# A nanobody against a Paenibacillus acyl carrier protein

Target, an acyl carrier protein from Paenibacillus: MLLMDVKKELGEVLSNGLASTQIQEELHDDTSLLRDIGLDSVQLIELVVAIEQRFGVAVFDDDLSPDLFDKYDRLCNYILNKVNAR

Starting nanobody: EVQLLESGGGLVQPGGSLRLSCAASGRTISSLIMAWFRQAPGKERELVSEIFIAGLTSYADSVKGRFTISRDNSKNTLYLQMNSLKPEDTAVYYCNANLPPRVGGLDYWGQGTLVTVSS

Structure prediction before any mutation:
Amino acid sequence: MLLMDVKKELGEVLSNGLASTQIQEELHDDTSLLRDIGLDSVQLIELVVAIEQRFGVAVFDDDLSPDLFDKYDRLCNYILNKVNAR
Amino acid sequence: EVQLLESGGGLVQPGGSLRLSCAASGRTISSLIMAWFRQAPGKERELVSEIFIAGLTSYADSVKGRFTISRDNSKNTLYLQMNSLKPEDTAVYYCNANLPPRVGGLDYWGQGTLVTVSS
Repeated sequence: MLLMDVKKELGEVLSNGLASTQIQEELHDDTSLLRDIGLDSVQLIELVVAIEQRFGVAVFDDDLSPDLFDKYDRLCNYILNKVNAR
Repeated sequence: EVQLLESGGGLVQPGGSLRLSCAASGRTISSLIMAWFRQAPGKERELVSEIFIAGLTSYADSVKGRFTISRDNSKNTLYLQMNSLKPEDTAVYYCNANLPPRVGGLDYWGQGTLVTVSS
């Protein structure tokens, strides 16, 4: 799986979860899910669950920091590393 | 409309502690990105700490381990606990409430509270 494939699939996860087709136009490598998208606590939990289901990976509680969600590229690389390590 | 009122600033010796408060009205702070900024004379305003809508917190490197941001939703109040204060922390501290354009877009500032750290 390539990083570009992860970016595309995660964009679809966010679009579905936020019920917004416009969200993908707002997602750039430097986009903060916490600051620019403004996820609340429920949406963040739902996103983590959706990542686990879509990519077949486990997201550990210790990895859930603001740094992980501060840049879209960073979250996508985290997912890619999890996918490649399984 | 959001109104923000800071308090708790003052004069303290190096190594001392202060707790800043920011009382908010008009909206519930749990639905906002809340932040503390500071501005020293002749310098640009800089981000000190944030608490996001999701509840995660972040800190500038210069204050990590010394400052703690928190909020009390029942009092609609944001706090900044400042420990181990240094002369470099001297600034006017501002409370900020904001949202990005996609979730309504807003940006409100308090009037500021002065913190002076001096021997």

The site centers on the target's loop from Leu34 to Asp40, flanked by Ile23 and Glu26 on one side and Leu44, Pro66 and Phe69 on the other. The nanobody meets it with all three complementarity-determining regions (CDRs). Numbering is sequential along each chain and follows no antibody scheme.

Nothing here was made or tested; all structures and binding effects are computed. Every mutation is in the nanobody, and each mutant is compared with the template, the best design so far.

## Target Arg35 and its surroundings

The first mutant combines Ile33Trp, Ile53Val and Arg102Trp, and predicted binding falls sharply. In the template, Ile33 (CDR1) rests against target Arg35 and Ile53 (CDR2) against Gly38 and Asp40. Arg102 (CDR3) lies along target Ile23, Glu26 and Ile37, hydrogen bonding to the Ile37 backbone. The mutant has no reliable pose, perhaps because rigid tryptophans fit poorly where slimmer side chains sat.

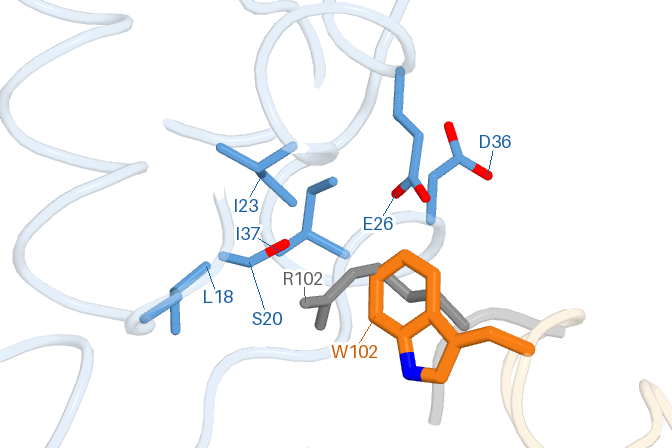
Arg102Trp overlaid on the template pose near target Ile23, Glu26 and Ile37, with the old side chain gray, the new one orange and target residues blue. Here and below, any dashes link polar atoms that lie close in one sampled model; the text follows the consensus of the predictions, so the two can differ.

The predicted effect of Glu50Tyr, Leu56Phe and Pro100Leu is strongly negative. Tyrosine cannot keep the salt bridge between Glu50 (CDR2) and target Arg35. Leu56 (CDR2) gains bulk beside target Leu34 and Pro66, while CDR3 loses a stiffening proline against Asp36. No dependable complex emerges to separate these effects.

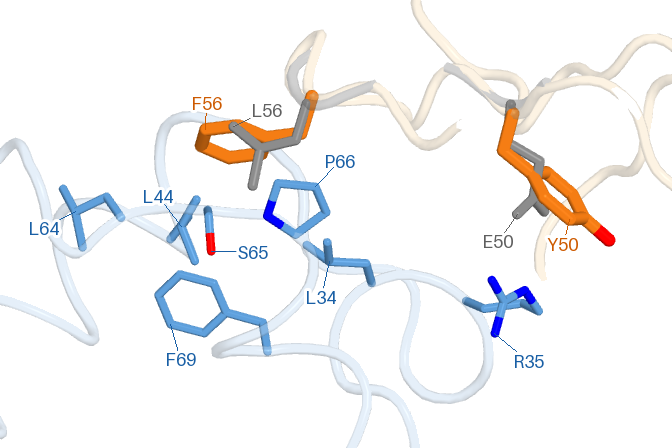
Leu56Phe and Glu50Tyr overlaid on the template pose near target Leu34, Arg35 and Pro66.

The Glu50Trp, Ala54Gln, Arg102Phe mutant is judged a far worse binder in the model. Aromatic rings replace charges at both 50 and 102. Glutamine may also crowd the spot where Ala54 (CDR2) forms a backbone hydrogen bond with target Leu39, although the pose is too uncertain to tell.

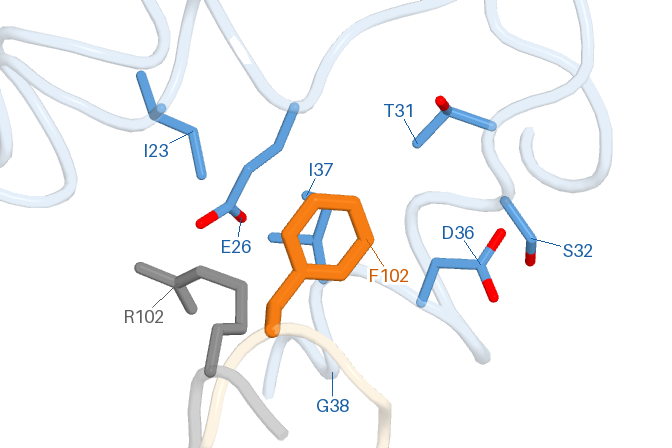
Arg102Phe overlaid on the template pose near target Ile23, Glu26 and Ile37.

With Ile33Val, Glu50Gln and Phe52Leu, predicted association is heavily disfavored. These mild substitutions all border target Arg35: two shrink its packing partners, Ile33 and Phe52 (CDR2), and one neutralizes its counter-charge. The mutant cannot be placed with confidence, suggesting that the arginine needs a close, complementary fit.

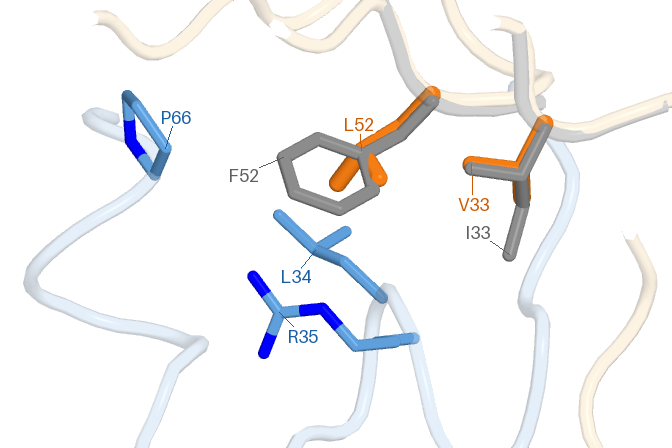
Phe52Leu and Ile33Val overlaid on the template pose near target Leu34 and Arg35.

Ile33Val, Phe52Trp and Pro100Thr send predicted binding steeply downward. Glu50 remains, so that charge alone does not secure a convincing pose. The larger ring may fit poorly against target Leu34 and Arg35, and threonine may loosen CDR3 beside Asp36.

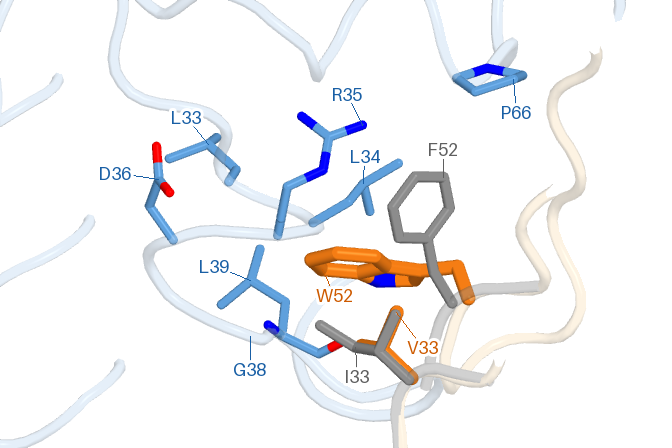
Phe52Trp and Ile33Val overlaid on the template pose near target Leu34, Arg35 and Pro66.

Ile33Asp, Glu50Arg and Val103Phe have a large negative effect on modelled binding, leaving no trustworthy pose. Arg50 would face the like charge of target Arg35, and Asp33 evidently does not compensate. Val103 (CDR3) only grazes target Ile37, so its part is unclear.

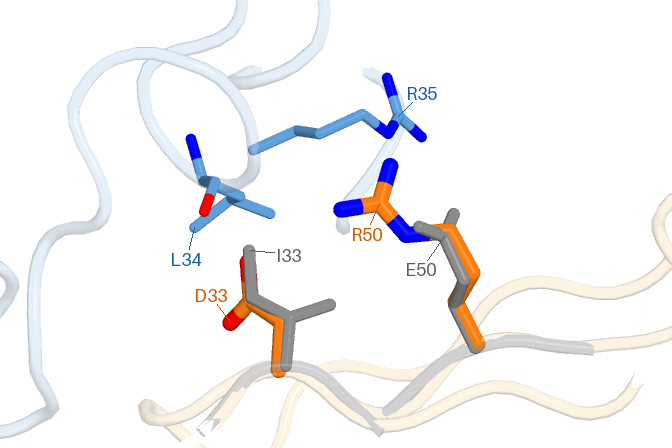
Glu50Arg and Ile33Asp overlaid on the template pose near target Leu34 and Arg35.

## CDR2, from target Asp40 to Pro66

The Phe52Glu, Ile53Tyr, Ser58Ala mutant is predicted to bind far worse, and its placement is unresolved. A carboxylate replaces the ring against hydrophobic target Leu34, while tyrosine adds bulk beside Gly38 and Asp40. Either seems costlier than trimming Ser58 (CDR2), which merely brushes target Pro66.

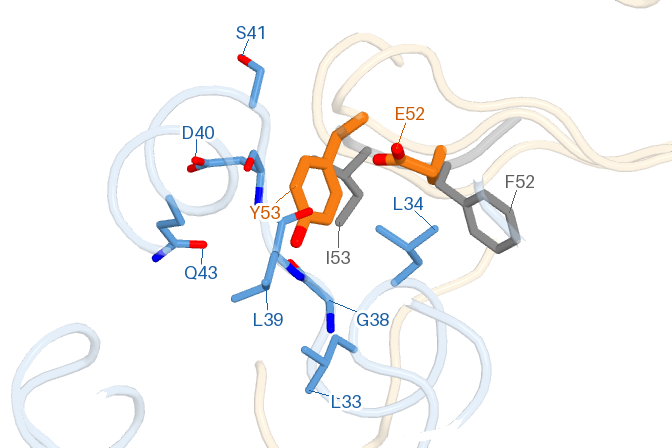
Ile53Tyr and Phe52Glu overlaid on the template pose near target Leu34, Gly38 and Asp40.

For the binder carrying Leu32Tyr, Ser58Asp and Gly104Ser, predicted association is favored over the template. Asp58 packs against target Pro66, despite the like charge of nearby Asp67, and Phe52 now reaches Pro66 too. In CDR3, Pro100 moves from target Asp36 to Gly38, Pro101 takes up Asp36, and Arg102 loses Ile23.

Positions 32 (CDR1) and 104 (CDR3) make no steady target contact before or after, but may influence loop shape. No single mutation can be credited, and all three pass into the new template.

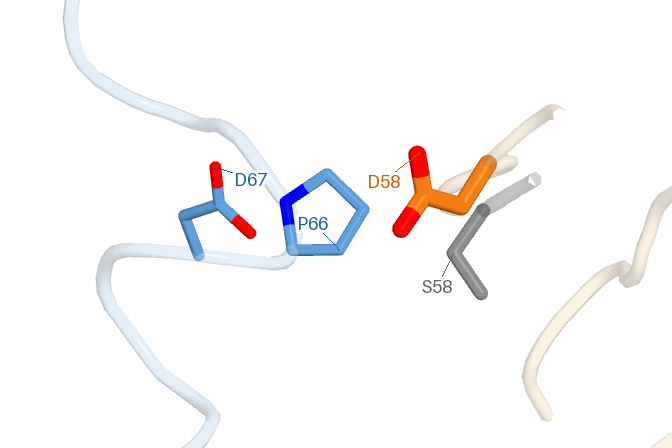
Ser58Asp beside target Pro66 and Asp67.

Adding Ala54Gln, Asp58Val and Arg102Ile lowers predicted binding greatly, with no credible pose. Valine removes the possible repulsion from target Asp67. However, isoleucine lacks arginine's reach and hydrogen-bonding group near target Ile37, and glutamine may not fit where Ala54 now contacts both Asp40 and Leu44.

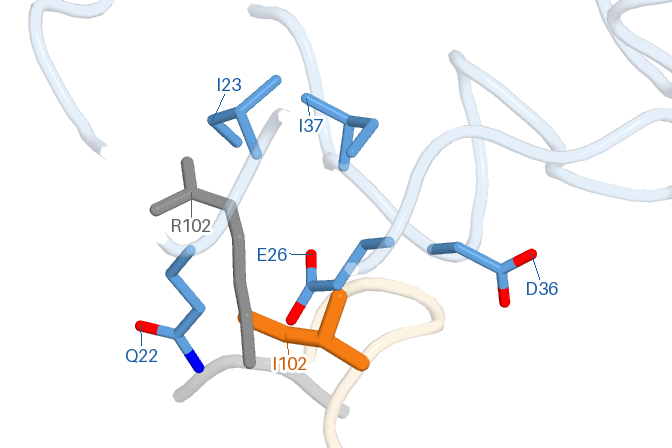
Arg102Ile overlaid on the template pose near target Glu26 and Ile37.

## CDR3 at target Asp36

The computed effect of Ile33Trp, Pro100Tyr and Pro101Lys is strongly negative. Lysine could in principle pair with target Asp36, which Pro101 contacts. It arrives, though, with large rings beside target Arg35 and Gly38, which may obstruct binding; no firm pose settles the question.

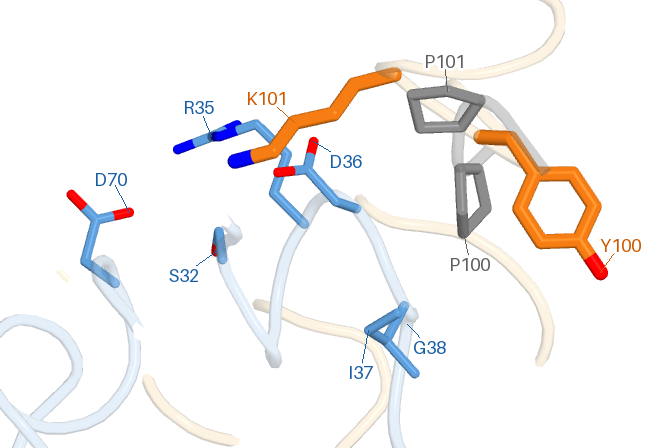
Pro100Tyr and Pro101Lys overlaid on the template pose near target Asp36 and Gly38.

The Asp58Asn, Pro100Gly, Pro101Asp mutant is also judged far worse in predicted binding, and its pose is uncertain. Asparagine removes a charge near target Asp67, but Asp101 introduces one beside Asp36. Losing both prolines probably also makes CDR3 more costly to order.

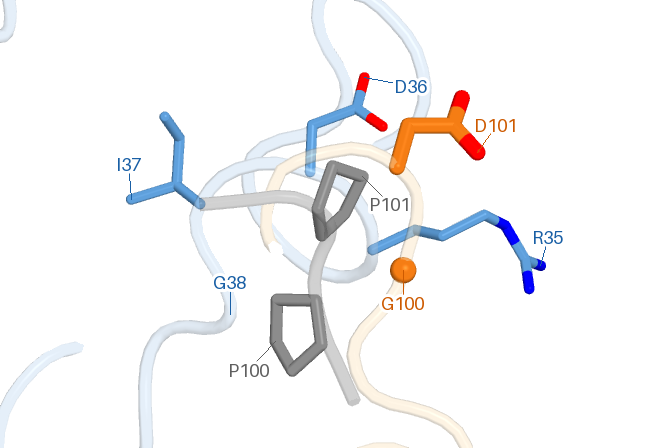
Pro100Gly and Pro101Asp near target Asp36 and Gly38.

With Asn98Arg, Leu99Gly and Pro101Arg, all in CDR3, predicted association is strongly favored. Where proline only packed against target Asp36, Arg101 adds a salt bridge to it and backbone hydrogen bonds with Arg35 and Asp36. Unlike proline, arginine has a backbone NH to donate. Neighboring Arg102 regains target Ile23 and hydrogen bonds to Ser20 and the Asp36 backbone.

Arg101 is the likeliest source of the gain, but positions 98 and 99, which have no steady target contact in either design, may help reshape the loop. All three mutations join the template.

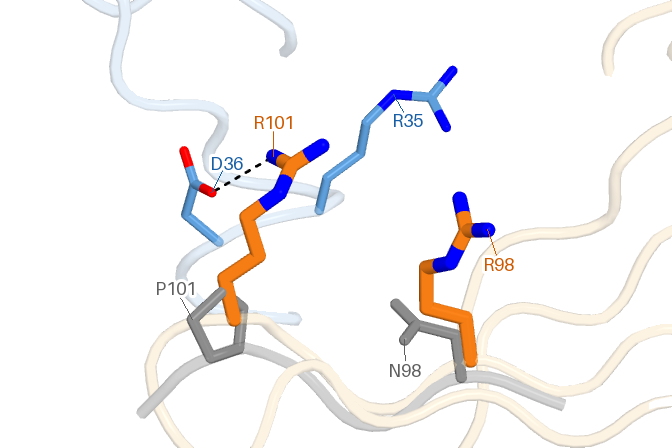
Pro101Arg and Asn98Arg, with target Arg35 and Asp36.

## Packing around target Leu34 and Leu39

Ile33Trp, Phe52Trp and Arg102His drive predicted binding sharply down, and no reliable complex forms in the model. The tryptophans may crowd target Leu34 and Arg35. Histidine, shorter and mostly neutral, is a poor substitute for Arg102, which in this template also forms a salt bridge with target Glu26.

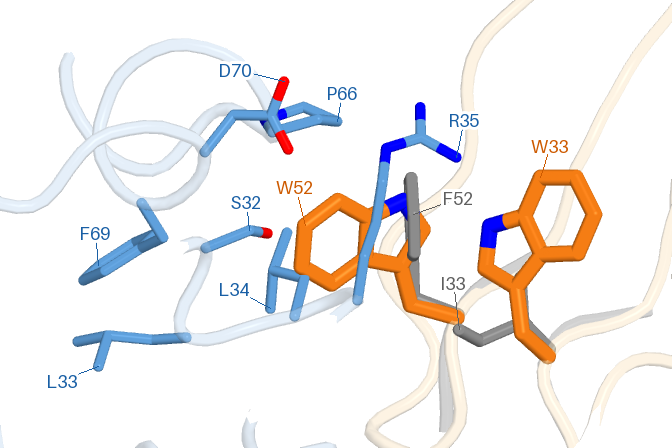
Phe52Trp and Ile33Trp overlaid on the template pose near target Leu34, Arg35 and Pro66.

The predicted effect of Ile33Tyr, Ile53Tyr and Thr57Lys is strongly negative. Thr57 (CDR2) hardly meets target Pro66, whereas Ile33 lies against Arg35 and Ile53 against Gly38, Leu39 and Asp40. Without a dependable pose, excess bulk from the tyrosines is only a plausible explanation.

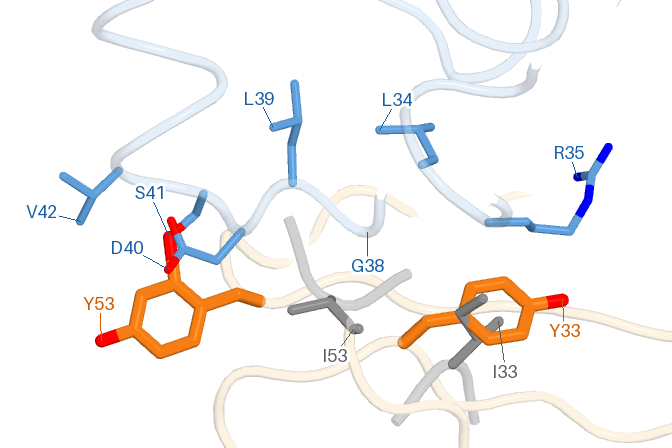
Ile53Tyr and Ile33Tyr near target Arg35, Gly38 and Asp40.

The Leu56Ile, Asp58Ile, Arg101Tyr mutant is judged a far weaker binder in the model, though it retains a pose. Leu56 contacts target Leu34, Leu44, Pro66 and Phe69; isoleucine, branching nearer the backbone, keeps only Leu34 and Pro66. Ile58 still packs against Pro66, but Phe52 no longer does. Tyr101 only skims target Arg35 and Asp36, giving up the salt bridge and backbone hydrogen bonds, and Arg102 loses its bond to Ser20. Both packing and polar losses probably contribute.

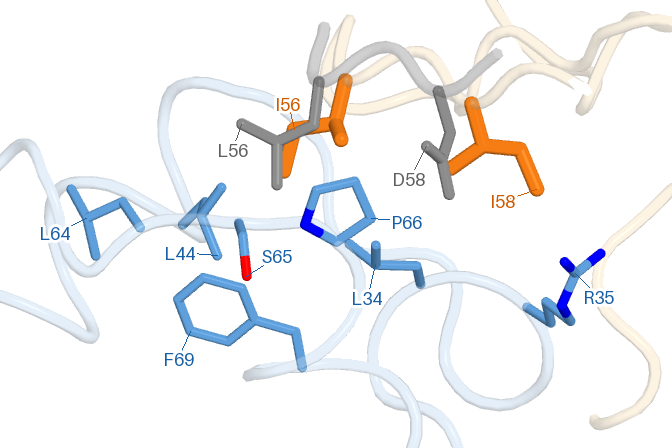
Leu56Ile and Asp58Ile near target Leu34, Leu44, Pro66 and Phe69.

For the binder carrying Ala54Leu, Leu56Tyr and Arg101Asp, predicted association is heavily disfavored, with no secure pose. Larger residues at 54 and 56 may overfill the space around target Leu44, while Asp101 would turn attraction to Asp36 into repulsion.

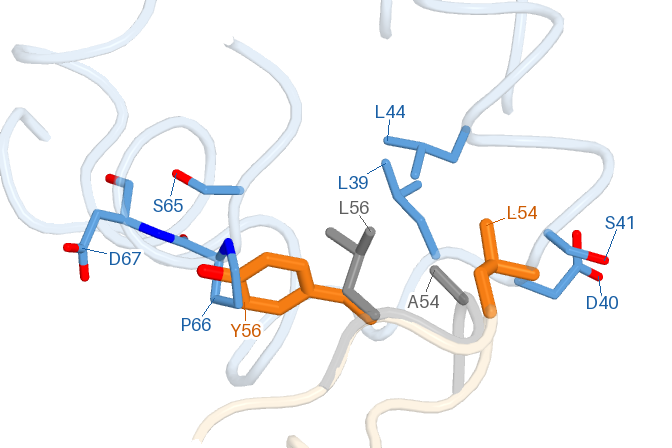
Ala54Leu and Leu56Tyr overlaid on the template pose near target Leu39, Leu44 and Pro66.

## What this target wants

The best design carries Leu32Tyr, Ser58Asp, Asn98Arg, Leu99Gly, Pro101Arg and Gly104Ser. It has a confidently modelled interface and is predicted to bind far better than the starting nanobody.

Final nanobody: EVQLLESGGGLVQPGGSLRLSCAASGRTISSYIMAWFRQAPGKERELVSEIFIAGLTDYADSVKGRFTISRDNSKNTLYLQMNSLKPEDTAVYYCNARGPRRVSGLDYWGQGTLVTVSS

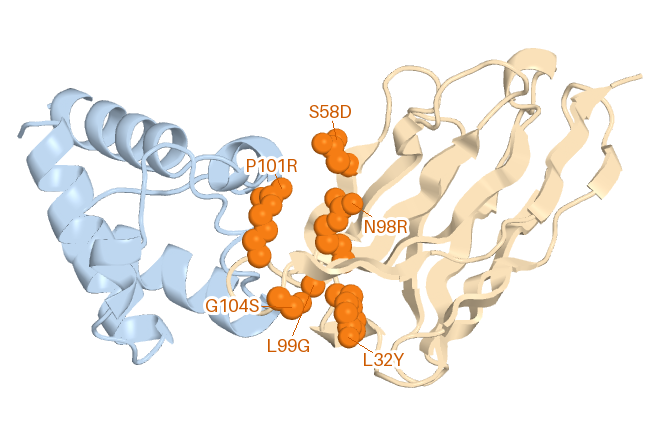
The final complex, with the target pale blue, the nanobody pale orange and side chains that differ from the start as orange spheres.

Because mutations came in groups, preferences at single positions are inferences. The predictions favor complementary charges: binder Glu50 against target Arg35, Arg101 against Asp36, and Arg102 against Glu26. They also favor backbone pairing with the target loop through binder positions 54, 101 and 102.

Around these polar contacts, they favor closely fitted nonpolar side chains: Ile33 and Phe52 against target Arg35, Ile53 and Pro100 against Gly38, a small Ala54 beside Leu44, and Leu56 among Leu34, Leu44, Pro66 and Phe69. Binder Asp58 is tolerated at Pro66 despite neighboring Asp67.

The predictions disfavor aromatic bulk at binder positions 33, 53 and 56, resizing Phe52, enlarging Ala54, placing an acid at 101, and replacing Glu50 or Arg102.